Interviewer: The target is a BRCT domain-containing protein from Lactobacillus, possibly a single domain of it: MRRKDILKNLSFCITGKTFEKTQAEMAEVVISYGGKVRQNVSPNTDYLIRGIQVAKNIKGGLSESEKRAIRYEVPVMKYEELLDEIKNDKGKRLRELAKMRRKSNI

The starting nanobody is: EVQLVESGGGLVQAGGSLRLSCVASGISIFKSMMAWYRQPPGNERDWVATIYRRRTLNADSVKGRFTVSRDNAKNTLYLQMNSLEPEDTATYYCWDYQRPIWGQGTLVTVSS

In silico complex, binder last:
């Protein structure tokens, strides 16, 4: 499986950052595997990727992206979990779950 | 404050059956993508099955033997495990993709 096929046809949004990567750097990784990154969570978003650090000015509550993910029933995962799915499974489970979710919305 | 509590684990002989339960509070399991995972002793967690709305997806290793289901009135997720094998021995976890959050786990031991 080619690198750009792993996340092909999957749509992502990103919230927060990690100790090592900004949102833009995480988006570059997603795009390098063939995924699409959008600015806002919508019903068509397949996954919201969450960093482990939240800006200090957020009072420990949910970001706007996280609130939208709850509202639109979009699964959320940590950035490190995304990397694990890519490395261990070549994204197969991610593609299968996204397909299942899209079919459930019909 | 979302909480997931698994139960129903125990000791069972090979070829036997067991049903696990996961009671959720603070979320609607119907509107959440929910899963079962298991962690065999000394190994990493493995995905078992996922349910979202009316659709399910099972790992190949348990296909035909395990069935995930739910009772929306009780806000409870189930895992029916049939034809158990010693290799099914693990701590079983309930998982909510939207938080995300794990339950505490329930131990299943399958003896030969």
């Amino acid at each position: 499986m080619r690198r750009k096929d792993i996340l092909k046809n999957l749509s992502f949004c990103i919230t927060g950052k990690t100790f090592e990567k900004t949102q833009a750097e995480m988006a570059e990784v997603v795009i390098s595997y063939g995924g699409k990154v959008r600015q806002n969570v919508s019903p068509n978003t397949d996954y919201l990727i969450r960093g482990i650090q939240v800006a200090k000015n957020i009072k420990g509550g949910l970001s706007e992206s996280e609130k939208r993910a709850i509202r639109y029933e979009v699964p959320v995962m940590k950035y490190e979990e995304l990397l694990d799915e890519i490395k261990n499974d070549k994204g197969k489970r991610l593609r299968e779950l996204a397909k299942m979710r899209r079919k459930s919305n019909i | 404050e979302v909480q997931l509590v698994e139960s129903g684990g125990g000791l069972v002989q090979a070829g036997g059956s067991l049903r696990l339960s996961c009671v959720a509070s603070g979320i609607s399991i119907f509107k959440s993508m929910m899963a079962w995972y298991r962690q065999p002793p000394g190994n990493e967690r493995d995905w078992v099955a996922t349910i979202y709305r009316r659709r399910t997806l099972n790992a190949d290793s348990v296909k035909g033997r395990f069935t995930v289901s739910r009772d929306n009135a009780k806000n409870t997720l189930y895992l029916q495990m049939n034809s158990l094998e010693p290799e099914d021995t693990a701590t079983y976890y309930c998982w909510d993709y939207q938080r995300p959050i794990w339950g505490q786990g329930t131990l299943v031991t399958v003896s030969s």

Designer: All structures and binding changes here are computational predictions, not observations.

Interviewer: Numbering each chain sequentially, what does the binder's Lys31 to Arg do in CDR1?

Designer: It ranks higher and becomes the best design so far. Both residues lie against the target's Glu73, so contacts alone don't explain the gain. Arginine's broader charged tip may suit that acidic neighbor.

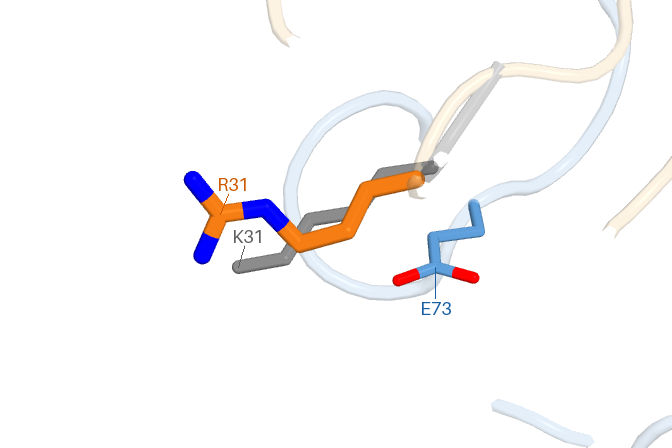
Lys31 to Arg beside Glu73, with the old side chain gray, the new one orange and target residues blue. Only one of the repeated predictions is pictured each time, with dashes for its possible hydrogen bonds; only those that persist from model to model count as bonds in the text.

Interviewer: What about Leu57 to Ile in CDR2, with Tyr97 to Ser, Arg99 to Asn and Pro100 to Ala in CDR3?

Designer: That design ranks far lower. The original residues touch the target's Glu96, Leu97, Pro75, Val76 and Ile70. The variant has no reliable placement, and no single mutation can be blamed.

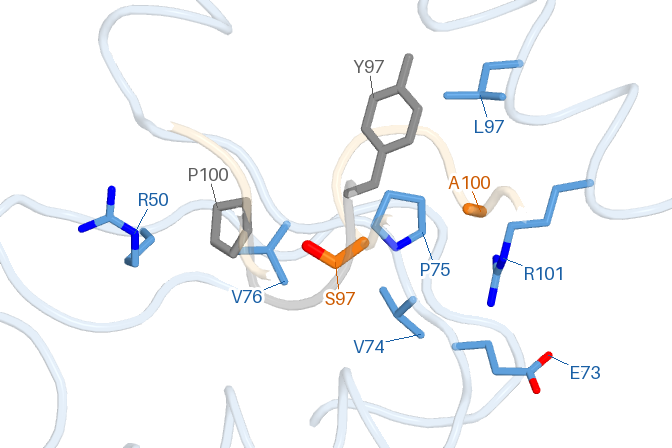
Tyr97 to Ser and Pro100 to Ala near target Pro75, Val76 and Leu97.

Interviewer: And Arg31 to Ser?

Designer: It is expected to be a weaker binder, so arginine stays. Serine still touches the target's Glu73, but is short and neutral, which suggests that length or positive charge helps here.

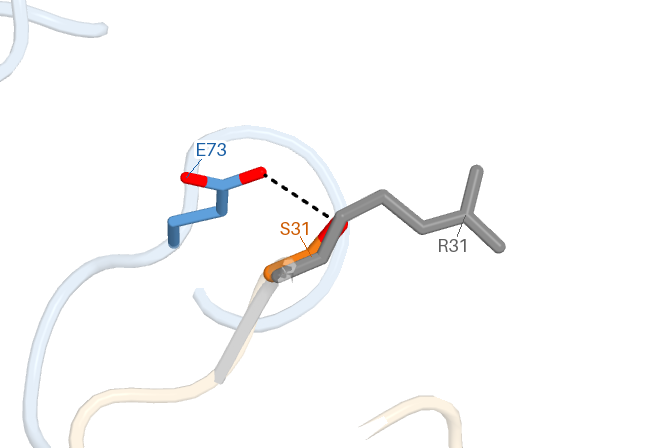
Arg31 to Ser beside target Glu73.

Interviewer: In CDR2, Tyr52 to Ala?

Designer: It ranks much lower, with no dependable bound structure. Tyrosine hydrogen-bonds to the target's Glu73 and rests against Arg101 and Ser104. Alanine's methyl cannot donate that bond and probably leaves a gap.

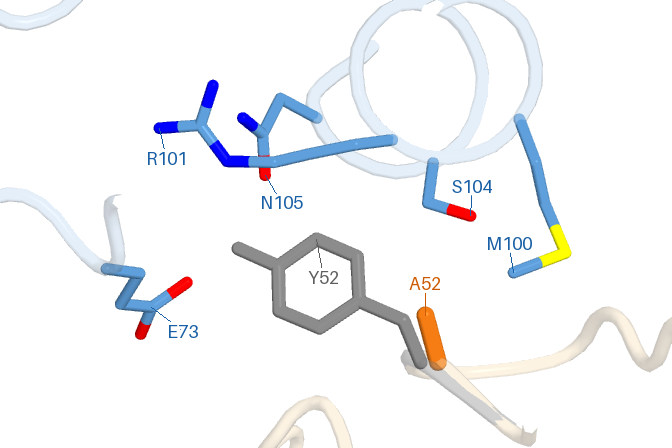
Tyr52 to Ala near target Glu73, Arg101 and Ser104.

Interviewer: How does Tyr97 to Arg fare?

Designer: The ranking holds about level, and tyrosine stays. Arginine keeps the contact with the target's Pro75 and the backbone hydrogen bond to Val76. It gives up Leu97 for a salt bridge to Glu81, apparently an even exchange.

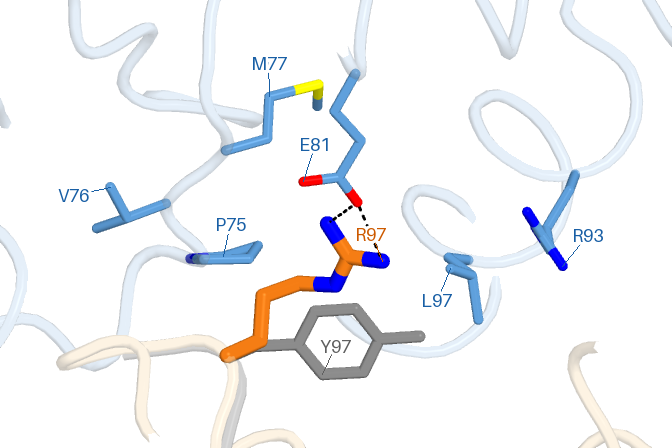
Tyr97 to Arg among target Pro75, Val76, Glu81 and Leu97.

Interviewer: Take Arg31 to Tyr, Thr50 to Ser in CDR2, Leu57 to Val and Tyr97 to Leu together.

Designer: A much weaker binder is expected, and its position is uncertain. The set removes a charge beside the target's Glu73 and shrinks the side chains around its Leu97. Either change could contribute.

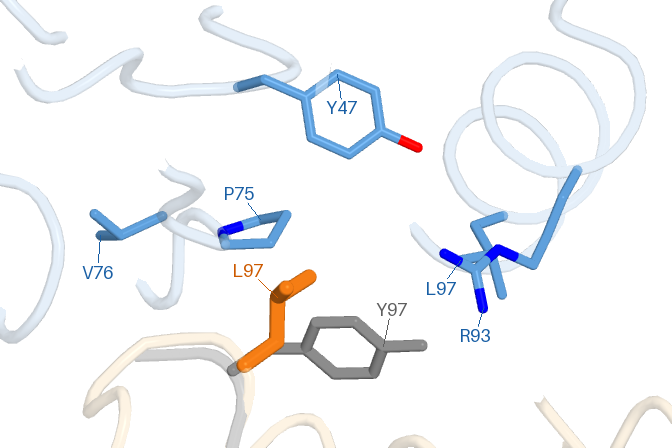
Tyr97 to Leu, overlaid on the earlier design's pose, near target Pro75, Val76 and Leu97.

Interviewer: What of Arg53 to Thr and Arg55 to Leu in CDR2, plus Tyr97 to Phe and Arg99 to Lys?

Designer: They rank far lower, with no convincing complex. Arg53 normally forms a salt bridge with the target's Glu73, while Arg55 lies along Met100, Lys103 and Ser104. Losing the bridge is a plausible cause, though this trial doesn't isolate it.

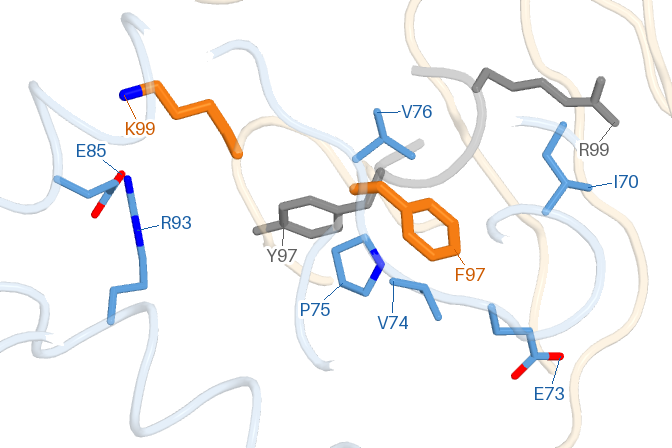
Tyr97 to Phe and Arg99 to Lys near target Ile70, Pro75 and Val76.

Interviewer: Suppose we combine Ser32 to Arg in CDR1, Arg55 to Asn, and Gln98 to Asn and Pro100 to Gln in CDR3.

Designer: The design ranks about the same and isn't kept. Position 32 has no lasting contact either way. Asn55 keeps the target's Met100, loses Lys103 and hydrogen-bonds to Ser104. Asn98 leaves Glu73 to bond with the backbone of Ala69 and Val74, and Gln100 bonds to that of Val76. Gains and losses may cancel.

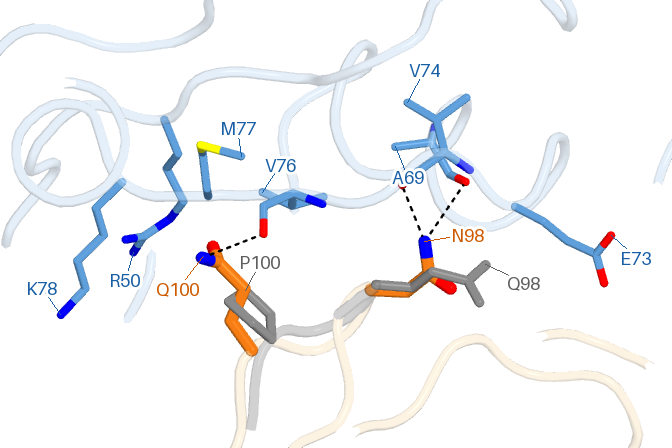
Gln98 to Asn and Pro100 to Gln near target Ala69, Val74 and Val76.

Interviewer: And Leu57 to Gln?

Designer: That ranks lower. Leucine sits against the target's Glu96 and Leu97, whereas glutamine only grazes them and Met100. A polar amide seems a poor match for this largely hydrophobic helix face.

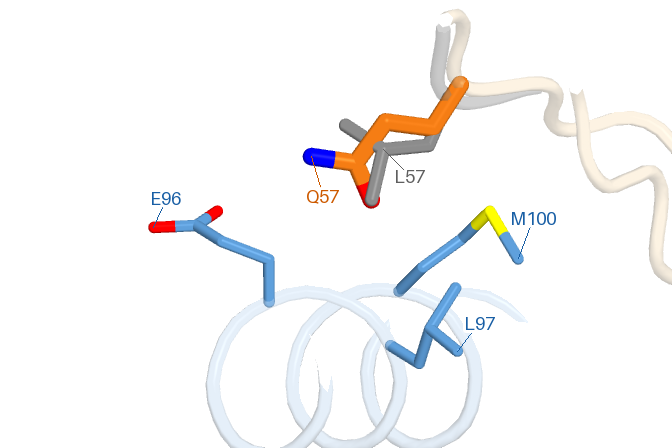
Leu57 to Gln beside target Glu96, Leu97 and Met100.

Interviewer: What happens with Arg53 to Met?

Designer: It is expected to be a far weaker binder, with no trustworthy pose. Methionine is long but uncharged, so it cannot replace the salt bridge to the target's Glu73. That ion pair looks like an anchor.

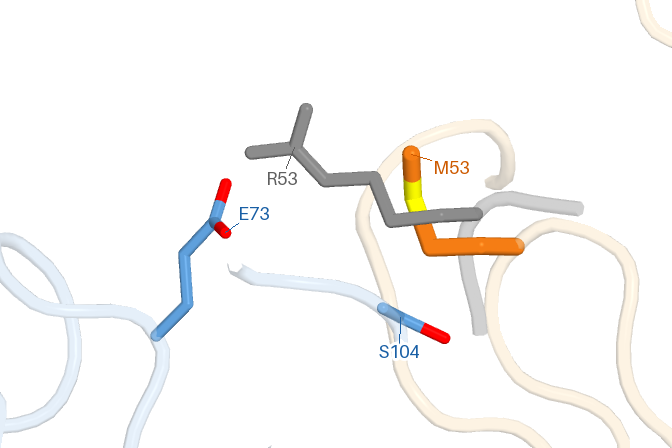
Arg53 to Met near target Glu73 and Ser104.

Interviewer: How about Pro100 to Arg?

Designer: It ranks far higher and is now the best design so far. Proline only leans on the target's Val76. Arginine also hydrogen-bonds to Val76's backbone, lies along Lys78 and forms a salt bridge with Glu81. The binder's Gln98 gains contacts too, with the target's Ile70, Val74 and Glu73 backbone. These additions seem to outweigh repulsion from the target's nearby Arg50 and Lys78.

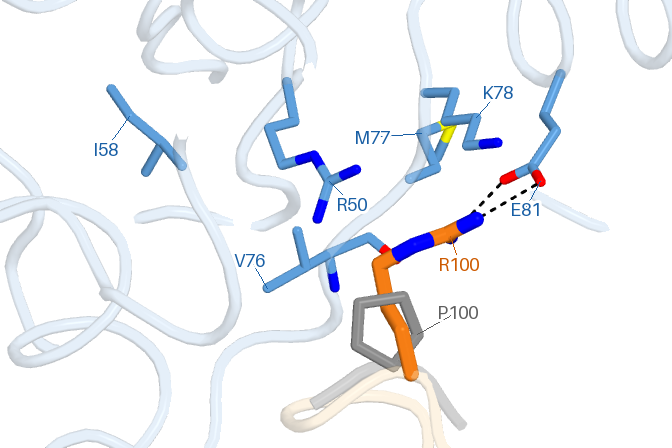
Pro100 to Arg among target Arg50, Val76, Lys78 and Glu81.

Interviewer: And Thr50 to Tyr?

Designer: The design ranks much lower. Tyrosine keeps threonine's contact with the target's Leu97 and reaches Arg93, but the binder's Leu57 and Tyr97 both lose Leu97. The large ring probably crowds out its neighbors.

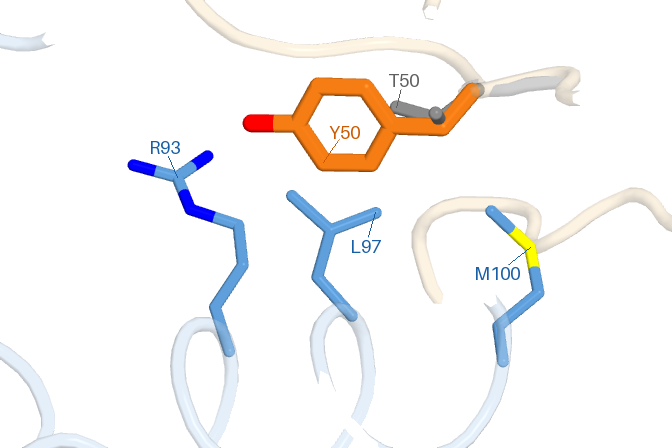
Thr50 to Tyr near target Arg93, Leu97 and Met100.

Interviewer: What comes of Thr50 to Ser, Leu57 to Gly, Tyr97 to Leu and Arg100 to Ile?

Designer: Together they rank far lower, and the complex cannot be placed reliably. Isoleucine cannot bridge to the target's Glu81, and the other mutations trim the cover over its Leu97. Their separate costs are unknown.

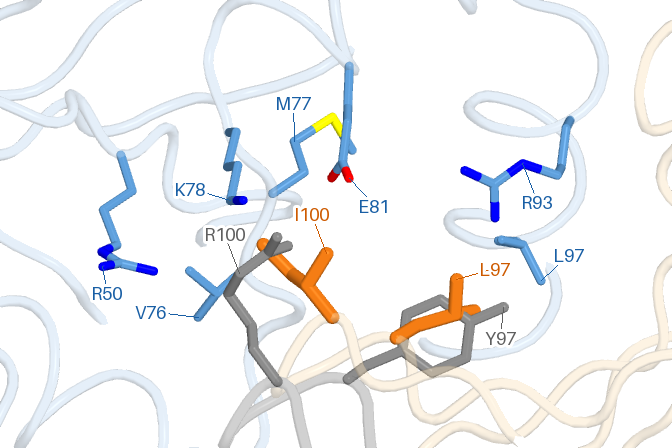
Arg100 to Ile and Tyr97 to Leu near target Val76, Glu81 and Leu97.

Interviewer: Consider Met33 to Phe in CDR1, with Tyr52 to His, Tyr97 to Glu and Gln98 to Ile.

Designer: This is expected to be a stronger binder and becomes the best design so far. Phe33 keeps the target's Pro75 and Leu97 and adds Met100 and Arg101. His52 retains the hydrogen bond to Glu73 but loses tyrosine's packing. Glu97 keeps the backbone bond to Val76, trading Pro75 and Leu97 for a salt bridge to Arg93. Ile98 loses the bond to Glu73's backbone but adds Ala69 to its contacts with Ile70, Glu73 and Val74. Better hydrophobic coverage may help, but the credit belongs to the set.

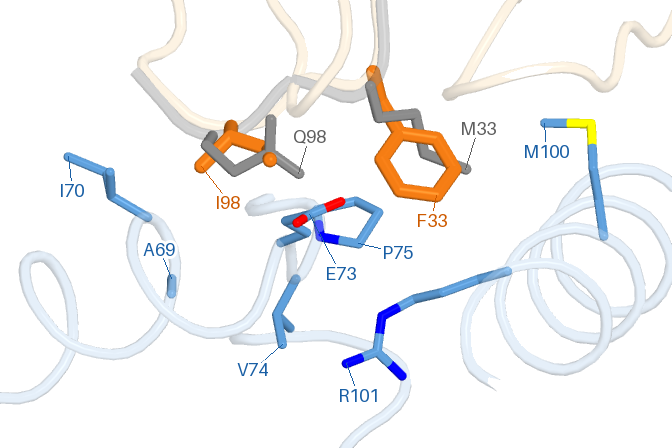
Gln98 to Ile and Met33 to Phe near target Ala69, Ile70, Pro75 and Met100.

Interviewer: What about Arg31 to Gly, Arg53 to Asn, Arg55 to Ser and Glu97 to Gly?

Designer: That ranks far lower, without a credible pose. The mutations remove side chains that meet the target's Glu73, Met100, Lys103 and Arg93, including the partners for salt bridges to Glu73 and Arg93. The losses may compound.

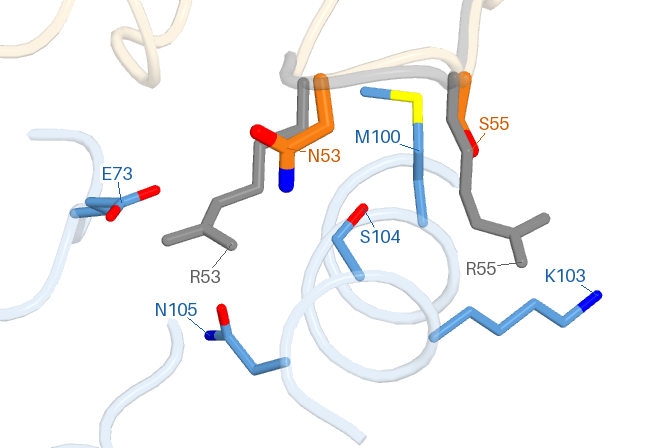
Arg53 to Asn and Arg55 to Ser, overlaid on the earlier design's pose, near target Glu73, Met100 and Lys103.

Interviewer: And Arg55 to Met?

Designer: Its rank is essentially unchanged, so arginine stays. Methionine lies against the target's Met100 and Lys103 just as arginine does, suggesting that charge is dispensable here.

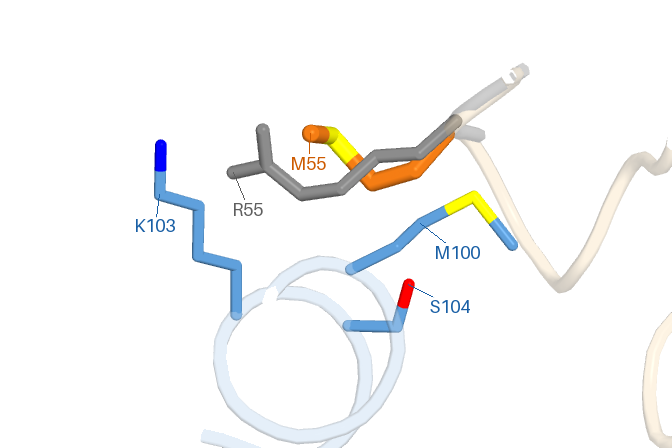
Arg55 to Met beside target Met100 and Lys103.

Interviewer: How does Glu97 to Asp do?

Designer: It ranks about equally, and glutamate remains. The shorter aspartate loses the salt bridge to the target's Arg93 but keeps the backbone bond to Val76. That bridge apparently adds little.

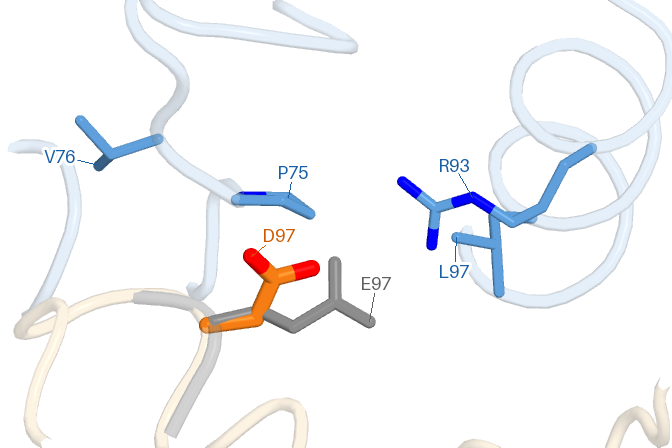
Glu97 to Asp near target Val76 and Arg93.

Interviewer: And His52 to Asn?

Designer: A weaker binder is expected, so histidine stays. Asparagine touches the target's Met100 and hydrogen-bonds to Ser104 instead of Glu73. The binder's Arg31 also loses Glu73, and its Ile98 loses Val74. Bonding to Glu73 may steady the surrounding interface.

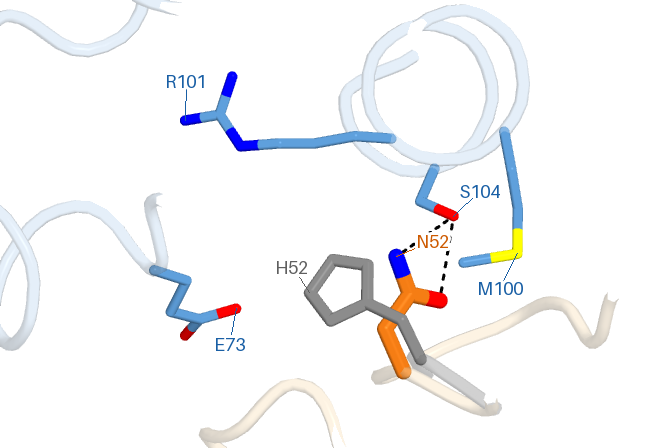
His52 to Asn near target Glu73, Met100 and Ser104.

Interviewer: Which design is best overall?

Designer: The one carrying Lys31 to Arg, Met33 to Phe, Tyr52 to His, Tyr97 to Glu, Gln98 to Ile and Pro100 to Arg. It ranks far higher than the start, with a confidently predicted interface: EVQLVESGGGLVQAGGSLRLSCVASGISIFRSFMAWYRQPPGNERDWVATIHRRRTLNADSVKGRFTVSRDNAKNTLYLQMNSLEPEDTATYYCWDEIRRIWGQGTLVTVSS

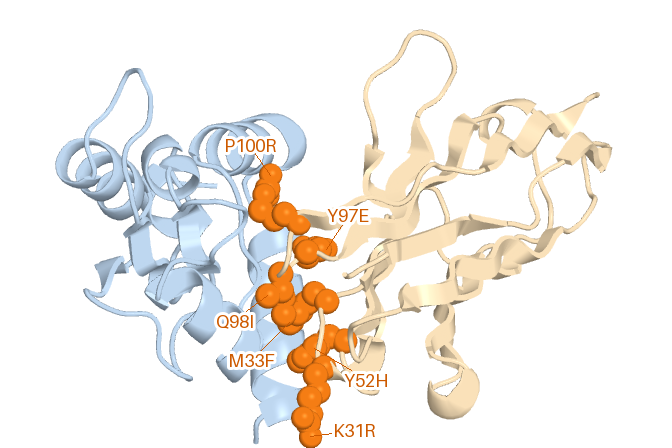
The whole final complex, target pale blue and binder pale orange, with side chains that differ from the start as orange spheres.

Interviewer: What does this target want from a binder?

Designer: The predictions favor surrounding its Glu73 with arginines at binder positions 31 and 53 and a hydrogen-bonding ring, histidine or tyrosine, at 52. They also favor arginine at 100, reaching the target's Val76 backbone and Glu81.

The target's Leu97 suits a compact residue at 50 and leucine at 57. Phe33 and Ile98 cover hydrophobic surface, though they are only tested within a set. Position 55 accepts a long side chain with or without charge, and 97 tolerates varied ones while its backbone bonds to Val76.

The predictions argue against removing the charge at 53, placing small residues at 31 or 52, adding a bulky ring at 50, or putting a polar amide at 57.